The starting design is an 81-residue minibinder that lays two helices against a bacterial thioesterase-like protein.

Starting design: MALSPEERAFAEYERKQRRLYRRDDRKMRRARREFRRNGGDSGEAFRRYRRENDRIQDEYKREERRLRIELMRREERARNQ

Target: MTPYTAVPLEPHQETALPEWVDYNGHMNVAYYVMVFDHGTDKLLDHIGLGKDYREQTGQTLFVVESHVTYEYEVRAGDGLRVTSLILGHDDKRLHVFHHMLRTENDVLAATNELMFVHVDLAARRSATFPQQAVRRIEALTKAQSALPRPPQAGRAIGLKTKGSVVP

Structure prediction before any mutation:
Amino acid sequence: MTPYTAVPLEPHQETALPEWVDYNGHMNVAYYVMVFDHGTDKLLDHIGLGKDYREQTGQTLFVVESHVTYEYEVRAGDGLRVTSLILGHDDKRLHVFHHMLRTENDVLAATNELMFVHVDLAARRSATFPQQAVRRIEALTKAQSALPRPPQAGRAIGLKTKGSVVP
Amino acid sequence: MALSPEERAFAEYERKQRRLYRRDDRKMRRARREFRRNGGDSGEAFRRYRRENDRIQDEYKREERRLRIELMRREERARNQ
Repeated sequence: MTPYTAVPLEPHQETALPEWVDYNGHMNVAYYVMVFDHGTDKLLDHIGLGKDYREQTGQTLFVVESHVTYEYEVRAGDGLRVTSLILGHDDKRLHVFHHMLRTENDVLAATNELMFVHVDLAARRSATFPQQAVRRIEALTKAQSALPRPPQAGRAIGLKTKGSVVP
Repeated sequence: MALSPEERAFAEYERKQRRLYRRDDRKMRRARREFRRNGGDSGEAFRRYRRENDRIQDEYKREERRLRIELMRREERARNQ
């Protein structure tokens, strides 16, 4: 399996625009997050939990935790592809992992690990996923089951000490 | 293995979405090639590329939403049968 470039969900595509880069020509970290959010929108549309779902039901997903790694620079004019993996779910939460790739050579630019909670906006509390969404989440997870778990998933920010003992 | 009507509707949506994505990908690759061929370093070249990129993305979003609406209608028909 080619990791992360050939996932069962078609990726989001976007171009890095001139206004996204600083005077050194490198994309600002905020725009990495924005591009990941656009990838999230595509995933949510696919599983039926996107904007139309929110408008029809008053229910949606909120991001409650996010972890980003910055792996390679992005410059104006670069093509970007966001691929999306479901790492898991329960009755109210969805665990997602995005890879941002540069389209010309599939170099990994960044990763984004996310936890979502499904909420009822009027009730202002978490709510269980509808069964149709659960079926789509499970189908996508199964279709992705041959892909390896991303090495960045679950990684903690920290400093390694010299000669540390492996547990 | 017989798919339910709802499962068939979603599978067809997925196939159509994949075709739409491949068409969109070809247009984006062409736009990037033209941008690079035209020098790719002037403000005008970037503005032209941005306009073409926006046009392609707008078309994709409209078509993808049409596919989702079709899916929702087929899902409703399946529930009423």

On the binder's first helix, Phe10 and Glu14 rest against target His46, while Tyr21 lies across target Glu10, Pro11 and Gln13. On its second, Phe46 and Tyr49 meet target Pro18 and Thr15, respectively, and Arg50, Arg68 and Glu75 form salt bridges to the target. All structures and binding changes here come from a computational model rather than from measurement.

## Candidate 1

On a budget that covers only predicted gains in binding, does Phe46His qualify?

Prediction: It qualifies; binding goes up. The smaller, more polar ring keeps target Pro18 but gives up Ala76. Binder Phe35 and Tyr49 now also reach Pro18, so histidine may let its neighbours settle closer. This becomes the running best.

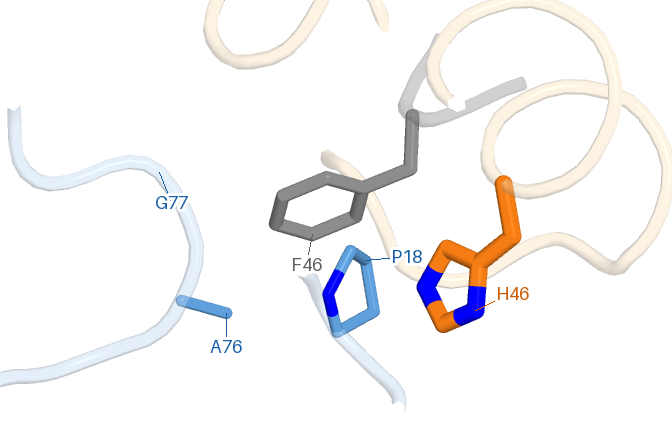
Phe46His beside target Pro18, Ala76 and Gly77, with the old side chain gray, the new one orange and target residues blue. Each close-up shows one of several predicted models, with close polar atoms joined by dashes; the description keeps to bonds found in a majority of the models.

## Candidate 2

How does Phe35Val rate as a modification to the running best?

Prediction: Harmful, most likely. Phenylalanine reaches from the first helix to target Pro18, Ala76 and Gly77. Valine makes no lasting contact, probably because it is too short, and Phe35 stays.

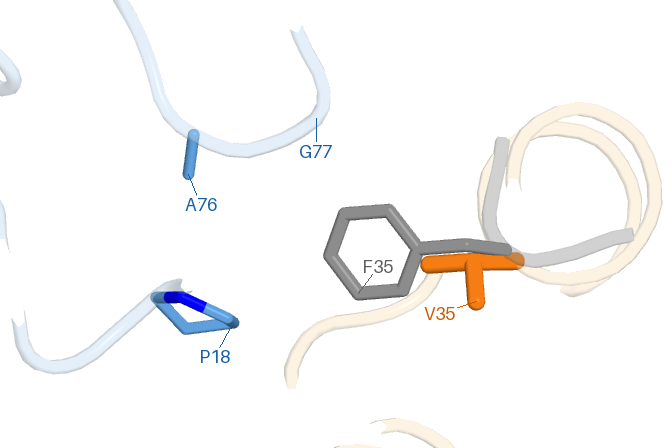
Phe35Val near target Pro18, Ala76 and Gly77.

## Candidate 3

Does Met28Ser leave modelled binding better or worse than the running best?

Prediction: Far worse. Methionine, on the first helix, lies against Glu14 in a target strand, whereas serine only grazes target Gln13. A new hydrogen bond from binder Tyr49 to target Thr15 apparently cannot replace the lost packing.

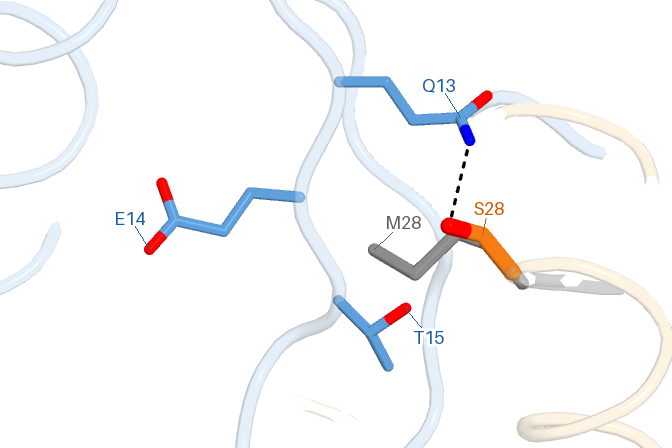
Met28Ser beside target Gln13, Glu14 and Thr15.

## Candidate 4

Is Tyr21Gln expected to give the target a stronger partner?

Prediction: No, a much weaker one. Tyrosine covers target Glu10, Pro11 and Gln13, with a backbone hydrogen bond to the last. With glutamine the binder cannot be placed reliably, which suggests that the broad ring is an anchor.

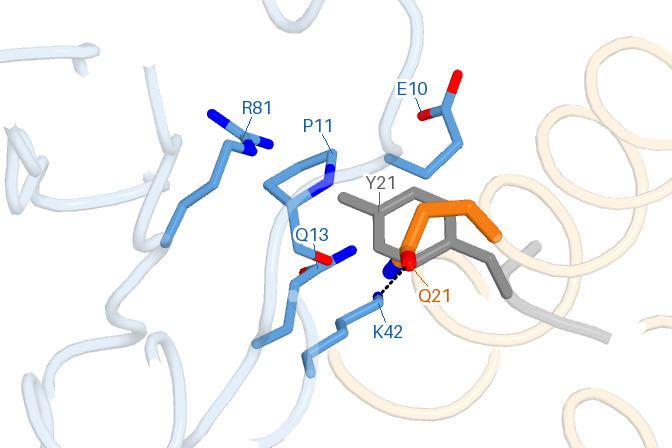
Tyr21Gln with target Glu10, Pro11 and Gln13.

## Candidate 5

If only computed improvements are worth making, does Arg50Leu qualify?

Prediction: It doesn't; binding drops sharply. Arginine lies along target Leu17 and pairs with Glu19. The leucine variant has no dependable docking position, plausibly because an uncharged side chain cannot keep that salt bridge.

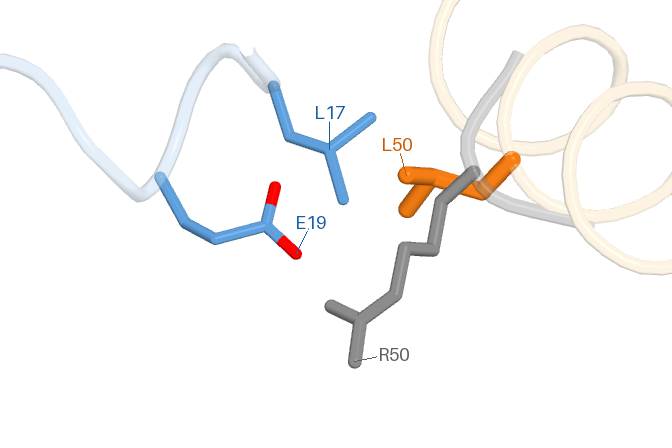
Arg50Leu near target Leu17 and Glu19.

## Candidate 6

How do Arg32Gln and Arg68Lys rate together?

Prediction: Very harmful, most likely. Binder Arg32 hydrogen-bonds to target Thr15 and touches the loop at Gly77 and Gly79, while binder Arg68 pairs with target Asp45. With both replaced, the binder's placement is uncertain, and this candidate cannot separate their effects.

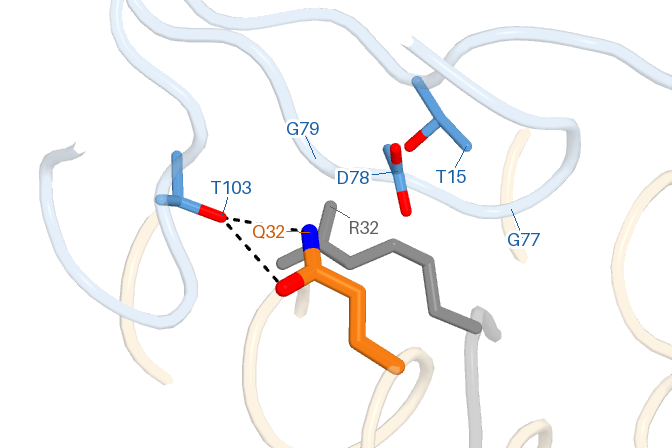
Arg32Gln among target Thr15, Gly77 and Gly79.

## Candidate 7

Do Asp24Gln and Met72Asp leave predicted binding better or worse?

Prediction: Better. On the first helix, Gln24 keeps aspartate's hydrogen bond to target Gln13 and adds packing against it. On the second, position 72 trades a faint contact with target Gln56 for one with Arg136. Binder Glu14 also gains a hydrogen bond to target His46. Neither mutation can be credited alone, and both join the running best.

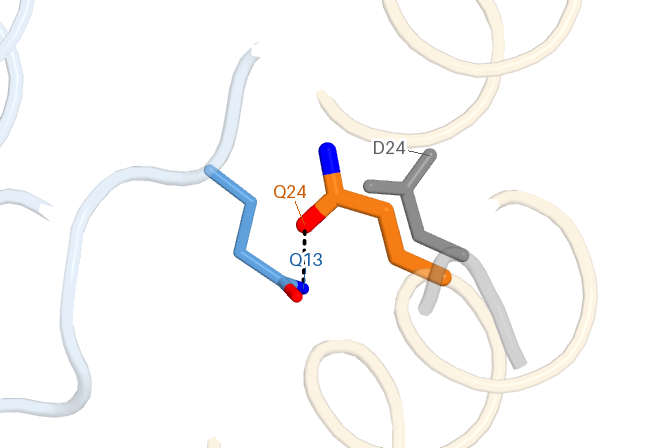
Asp24Gln beside target Gln13.

## Candidate 8

Should Glu14Asp with Glu75Tyr give the target a stronger partner in the model?

Prediction: No, a weaker one. The shorter Asp14 loses target Pro8 and His46. Tyr75, on the second helix, gives up a hydrogen bond to target Gln132 and a salt bridge to Arg136, merely brushing both. Either loss could be responsible.

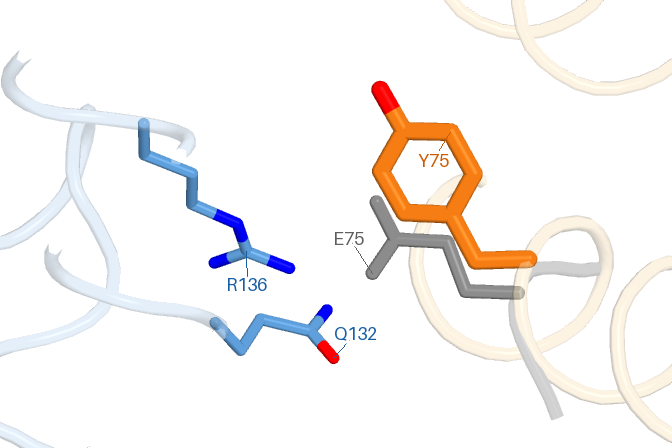
Glu75Tyr near target Gln132 and Arg136.

## Candidate 9

Does Arg32Val earn a place in a budget reserved for predicted gains?

Prediction: It doesn't; binding goes down. Arginine now rests on target Gly79, whereas valine only skims Gly77. A short, branched side chain seems unable to span the gap from the first helix to this loop.

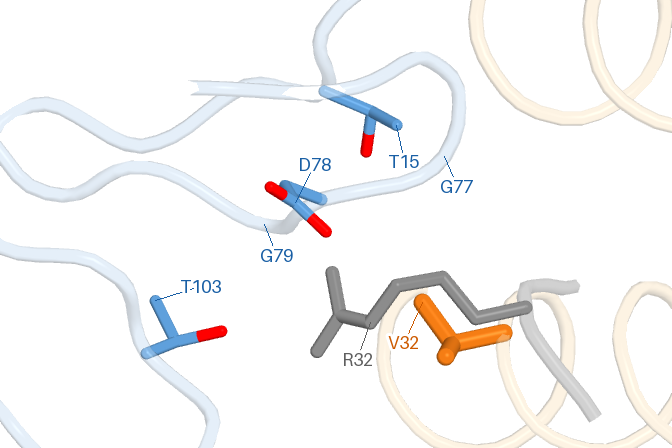
Arg32Val facing target Gly77, Asp78 and Gly79.

## Candidate 10

What rating does Leu71Ala deserve?

Prediction: Neutral, most likely. Leucine, on the second helix, hardly reaches target Arg136, so little seems lost when alanine makes no consistent contact. The running best keeps Leu71.

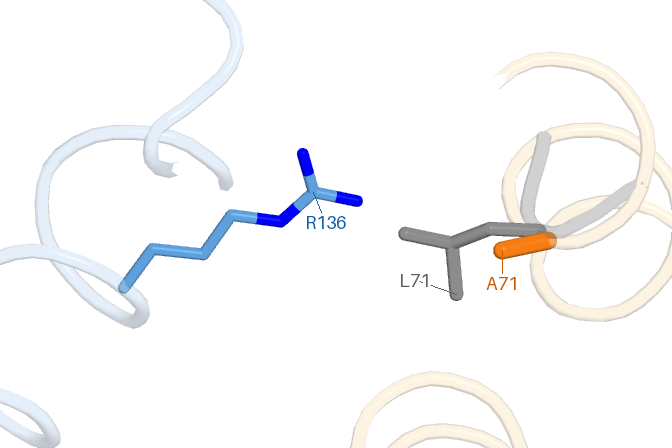
Leu71Ala near target Arg136.

## Candidate 11

Is computed binding better or worse with Tyr13Phe?

Prediction: Far worse. This first-helix tyrosine only brushes target Asp45 and His46, and phenylalanine still brushes His46. Binder Arg68 loses its salt bridge to target Asp52, so the hydroxyl may matter indirectly, but the local contacts do not explain so large a drop.

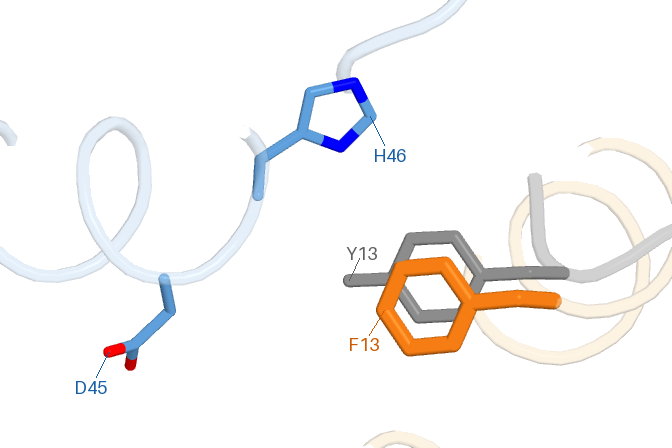
Tyr13Phe beside target Asp45 and His46.

## Candidate 12

Does Tyr21Ile offer the target a stronger predicted partner?

Prediction: No, a weaker one. Isoleucine keeps target Glu10 and Gln13 but loses Pro11 and the backbone hydrogen bond. Binder Gln24 also loses its hydrogen bond to Gln13. Nonpolar bulk seems to replace the ring better than glutamine does, though only in part.

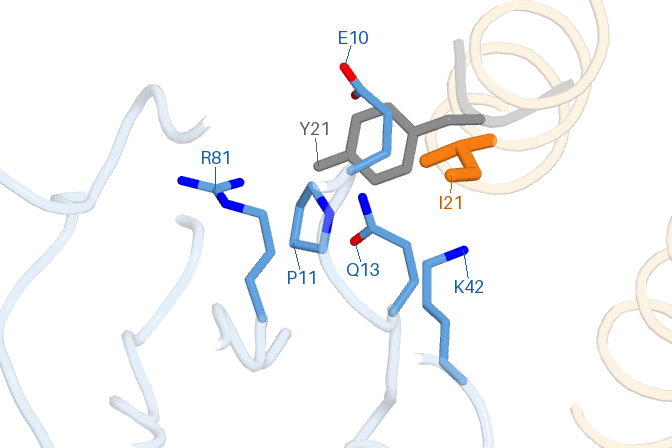
Tyr21Ile with target Glu10, Pro11 and Gln13.

## Candidate 13

With funds only for expected improvements, do Arg32Leu and Arg65Tyr qualify together?

Prediction: They don't; binding falls steeply. Position 32 shifts from target Gly79 to Gly77. On the second helix, Tyr65 touches target Asp52 but cannot form arginine's salt bridge. Removing two positive charges near acidic patches may be costly, though each mutation's share is unknown.

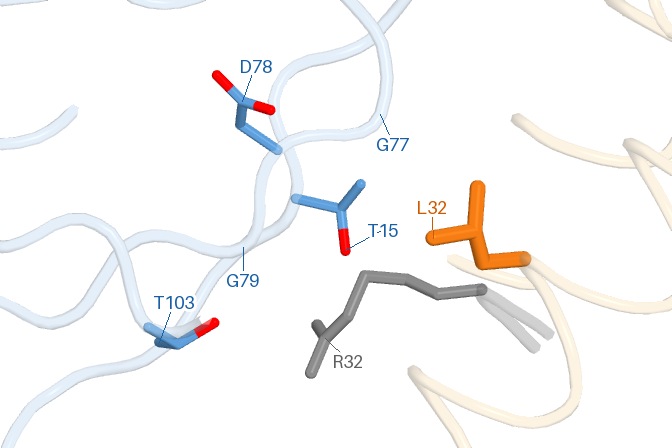
Arg32Leu facing target Gly77, Asp78 and Gly79.

## Candidate 14

How does Tyr49Leu rate as a modification?

Prediction: Beneficial, most likely. Tyrosine touches target Thr15 and hydrogen-bonds to the Gly77 backbone. Leucine gives up Gly77 and nestles against Thr15, Leu17 and Pro18, a largely nonpolar patch that probably suits it better. Binder Arg32 also gains a salt bridge to target Glu104. Leu49 joins the running best.

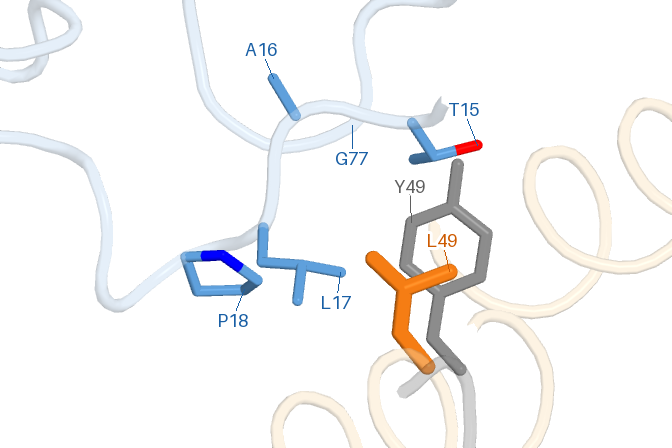
Tyr49Leu among target Thr15, Leu17, Pro18 and Gly77.

## Candidate 15

Does Arg36Lys leave modelled binding better or worse?

Prediction: Neither; binding looks about equal. Lysine keeps the salt bridge from the first helix to target Glu104 but loses a hydrogen bond to the Gly77 backbone, suggesting that charge is what counts here. Arg36 stays.

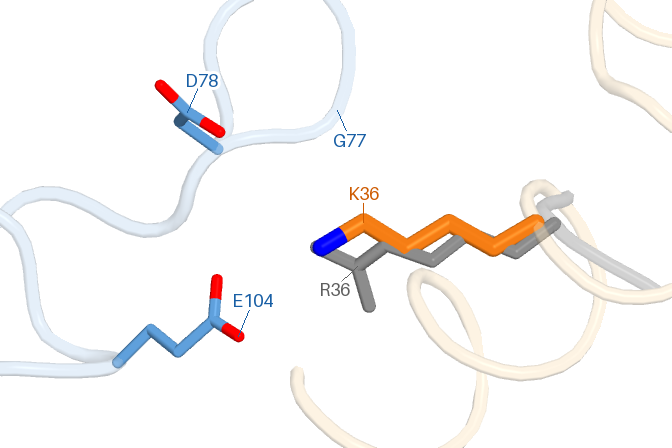
Arg36Lys near target Gly77, Asp78 and Glu104.

## Candidate 16

Is Leu71Val expected to make a stronger partner for the target?

Prediction: No, an equivalent one. Both side chains only graze target Arg136. Binder Asp72 gains a salt bridge to that residue while binder Arg32 loses its bridge to target Glu104. As with alanine, position 71 seems peripheral, and Leu71 stays.

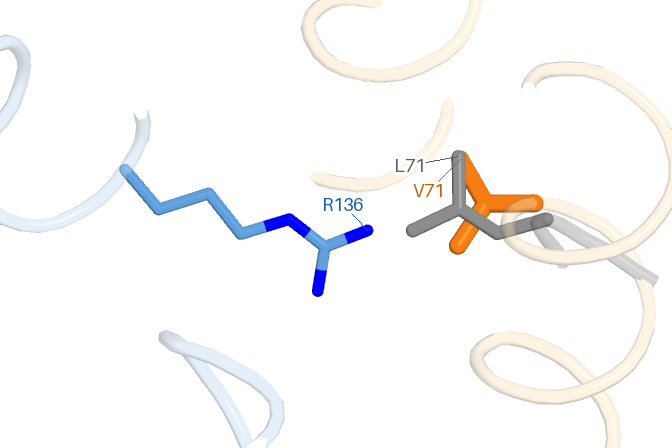
Leu71Val near target Arg136.

## Candidate 17

Does Arg68Lys alone qualify for a budget limited to predicted gains?

Prediction: It doesn't; binding goes far down. Arginine bridges Asp45 and Asp52 on the target's helical surface. Lysine loses both and sits near the positive target Arg136, while binder Glu75 loses its hydrogen bond to target Gln132. Arginine's longer reach and forked tip probably matter beyond its charge.

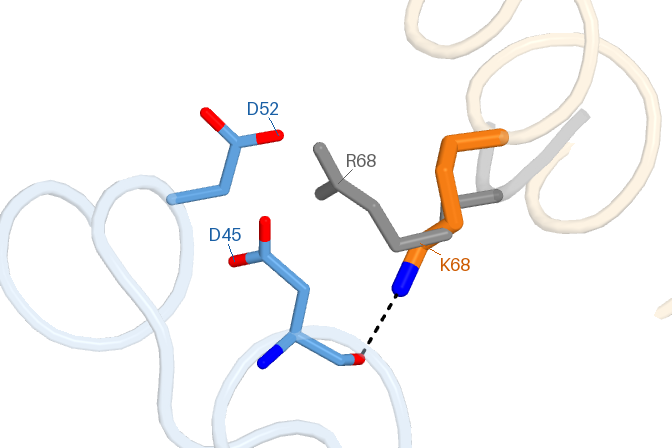
Arg68Lys with target Asp45 and Asp52.

## Candidate 18

How does Asn53Thr rate against the running best?

Prediction: Neutral, most likely. This second-helix position shifts from target Leu17 to Thr15. Binder Asp25 gains contact with target Gln13, while binder Met28 loses its packing along that strand. The contacts do not explain why this loss is tolerated. Asn53 stays.

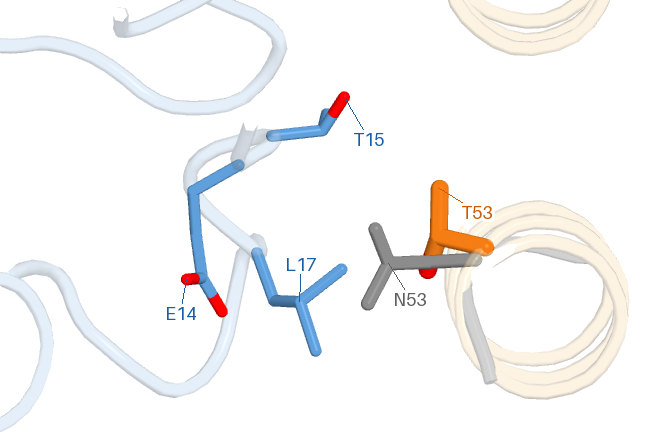
Asn53Thr beside target Glu14, Thr15 and Leu17.

## The resulting design

The overall best carries Asp24Gln, Phe46His, Tyr49Leu and Met72Asp. It is predicted to bind far better than the starting design, with a confidently modelled interface.

Final design: MALSPEERAFAEYERKQRRLYRRQDRKMRRARREFRRNGGDSGEAHRRLRRENDRIQDEYKREERRLRIELDRREERARNQ

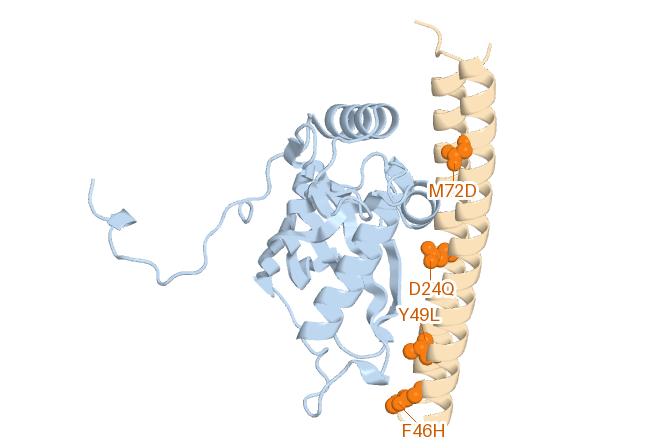
The whole final complex, with the target pale blue, the binder pale orange and side chains that differ from the start as orange spheres.

## What this target wants

Along the target's stretch from Glu10 to Pro18, the predictions favor substantial packing from the binder: tyrosine at 21, a long methionine at 28 and phenylalanine at 35. Bigger is not always preferred, since histidine at 46 and leucine at 49 outperform larger residues near target Pro18. Binder Gln24 and Asp72 are supported only as a pair.

Around the target's acidic residues, the predictions favor arginine: at binder position 68 for Asp45 and Asp52, at 50 for Glu19, and at 32 for Glu104 and the neighbouring loop. They also favor keeping the hydroxyl of binder Tyr13. Binder Glu14, Arg65 and Glu75 look worth retaining, though that evidence comes from paired mutations.

The changes to avoid, by these predictions, are shrinking binder positions 21, 28 or 35, replacing those arginines with nonpolar residues, and assuming that lysine can stand in for arginine, which holds at 36 but fails at 68. The substitutions tried at 53 and 71 make little predicted difference.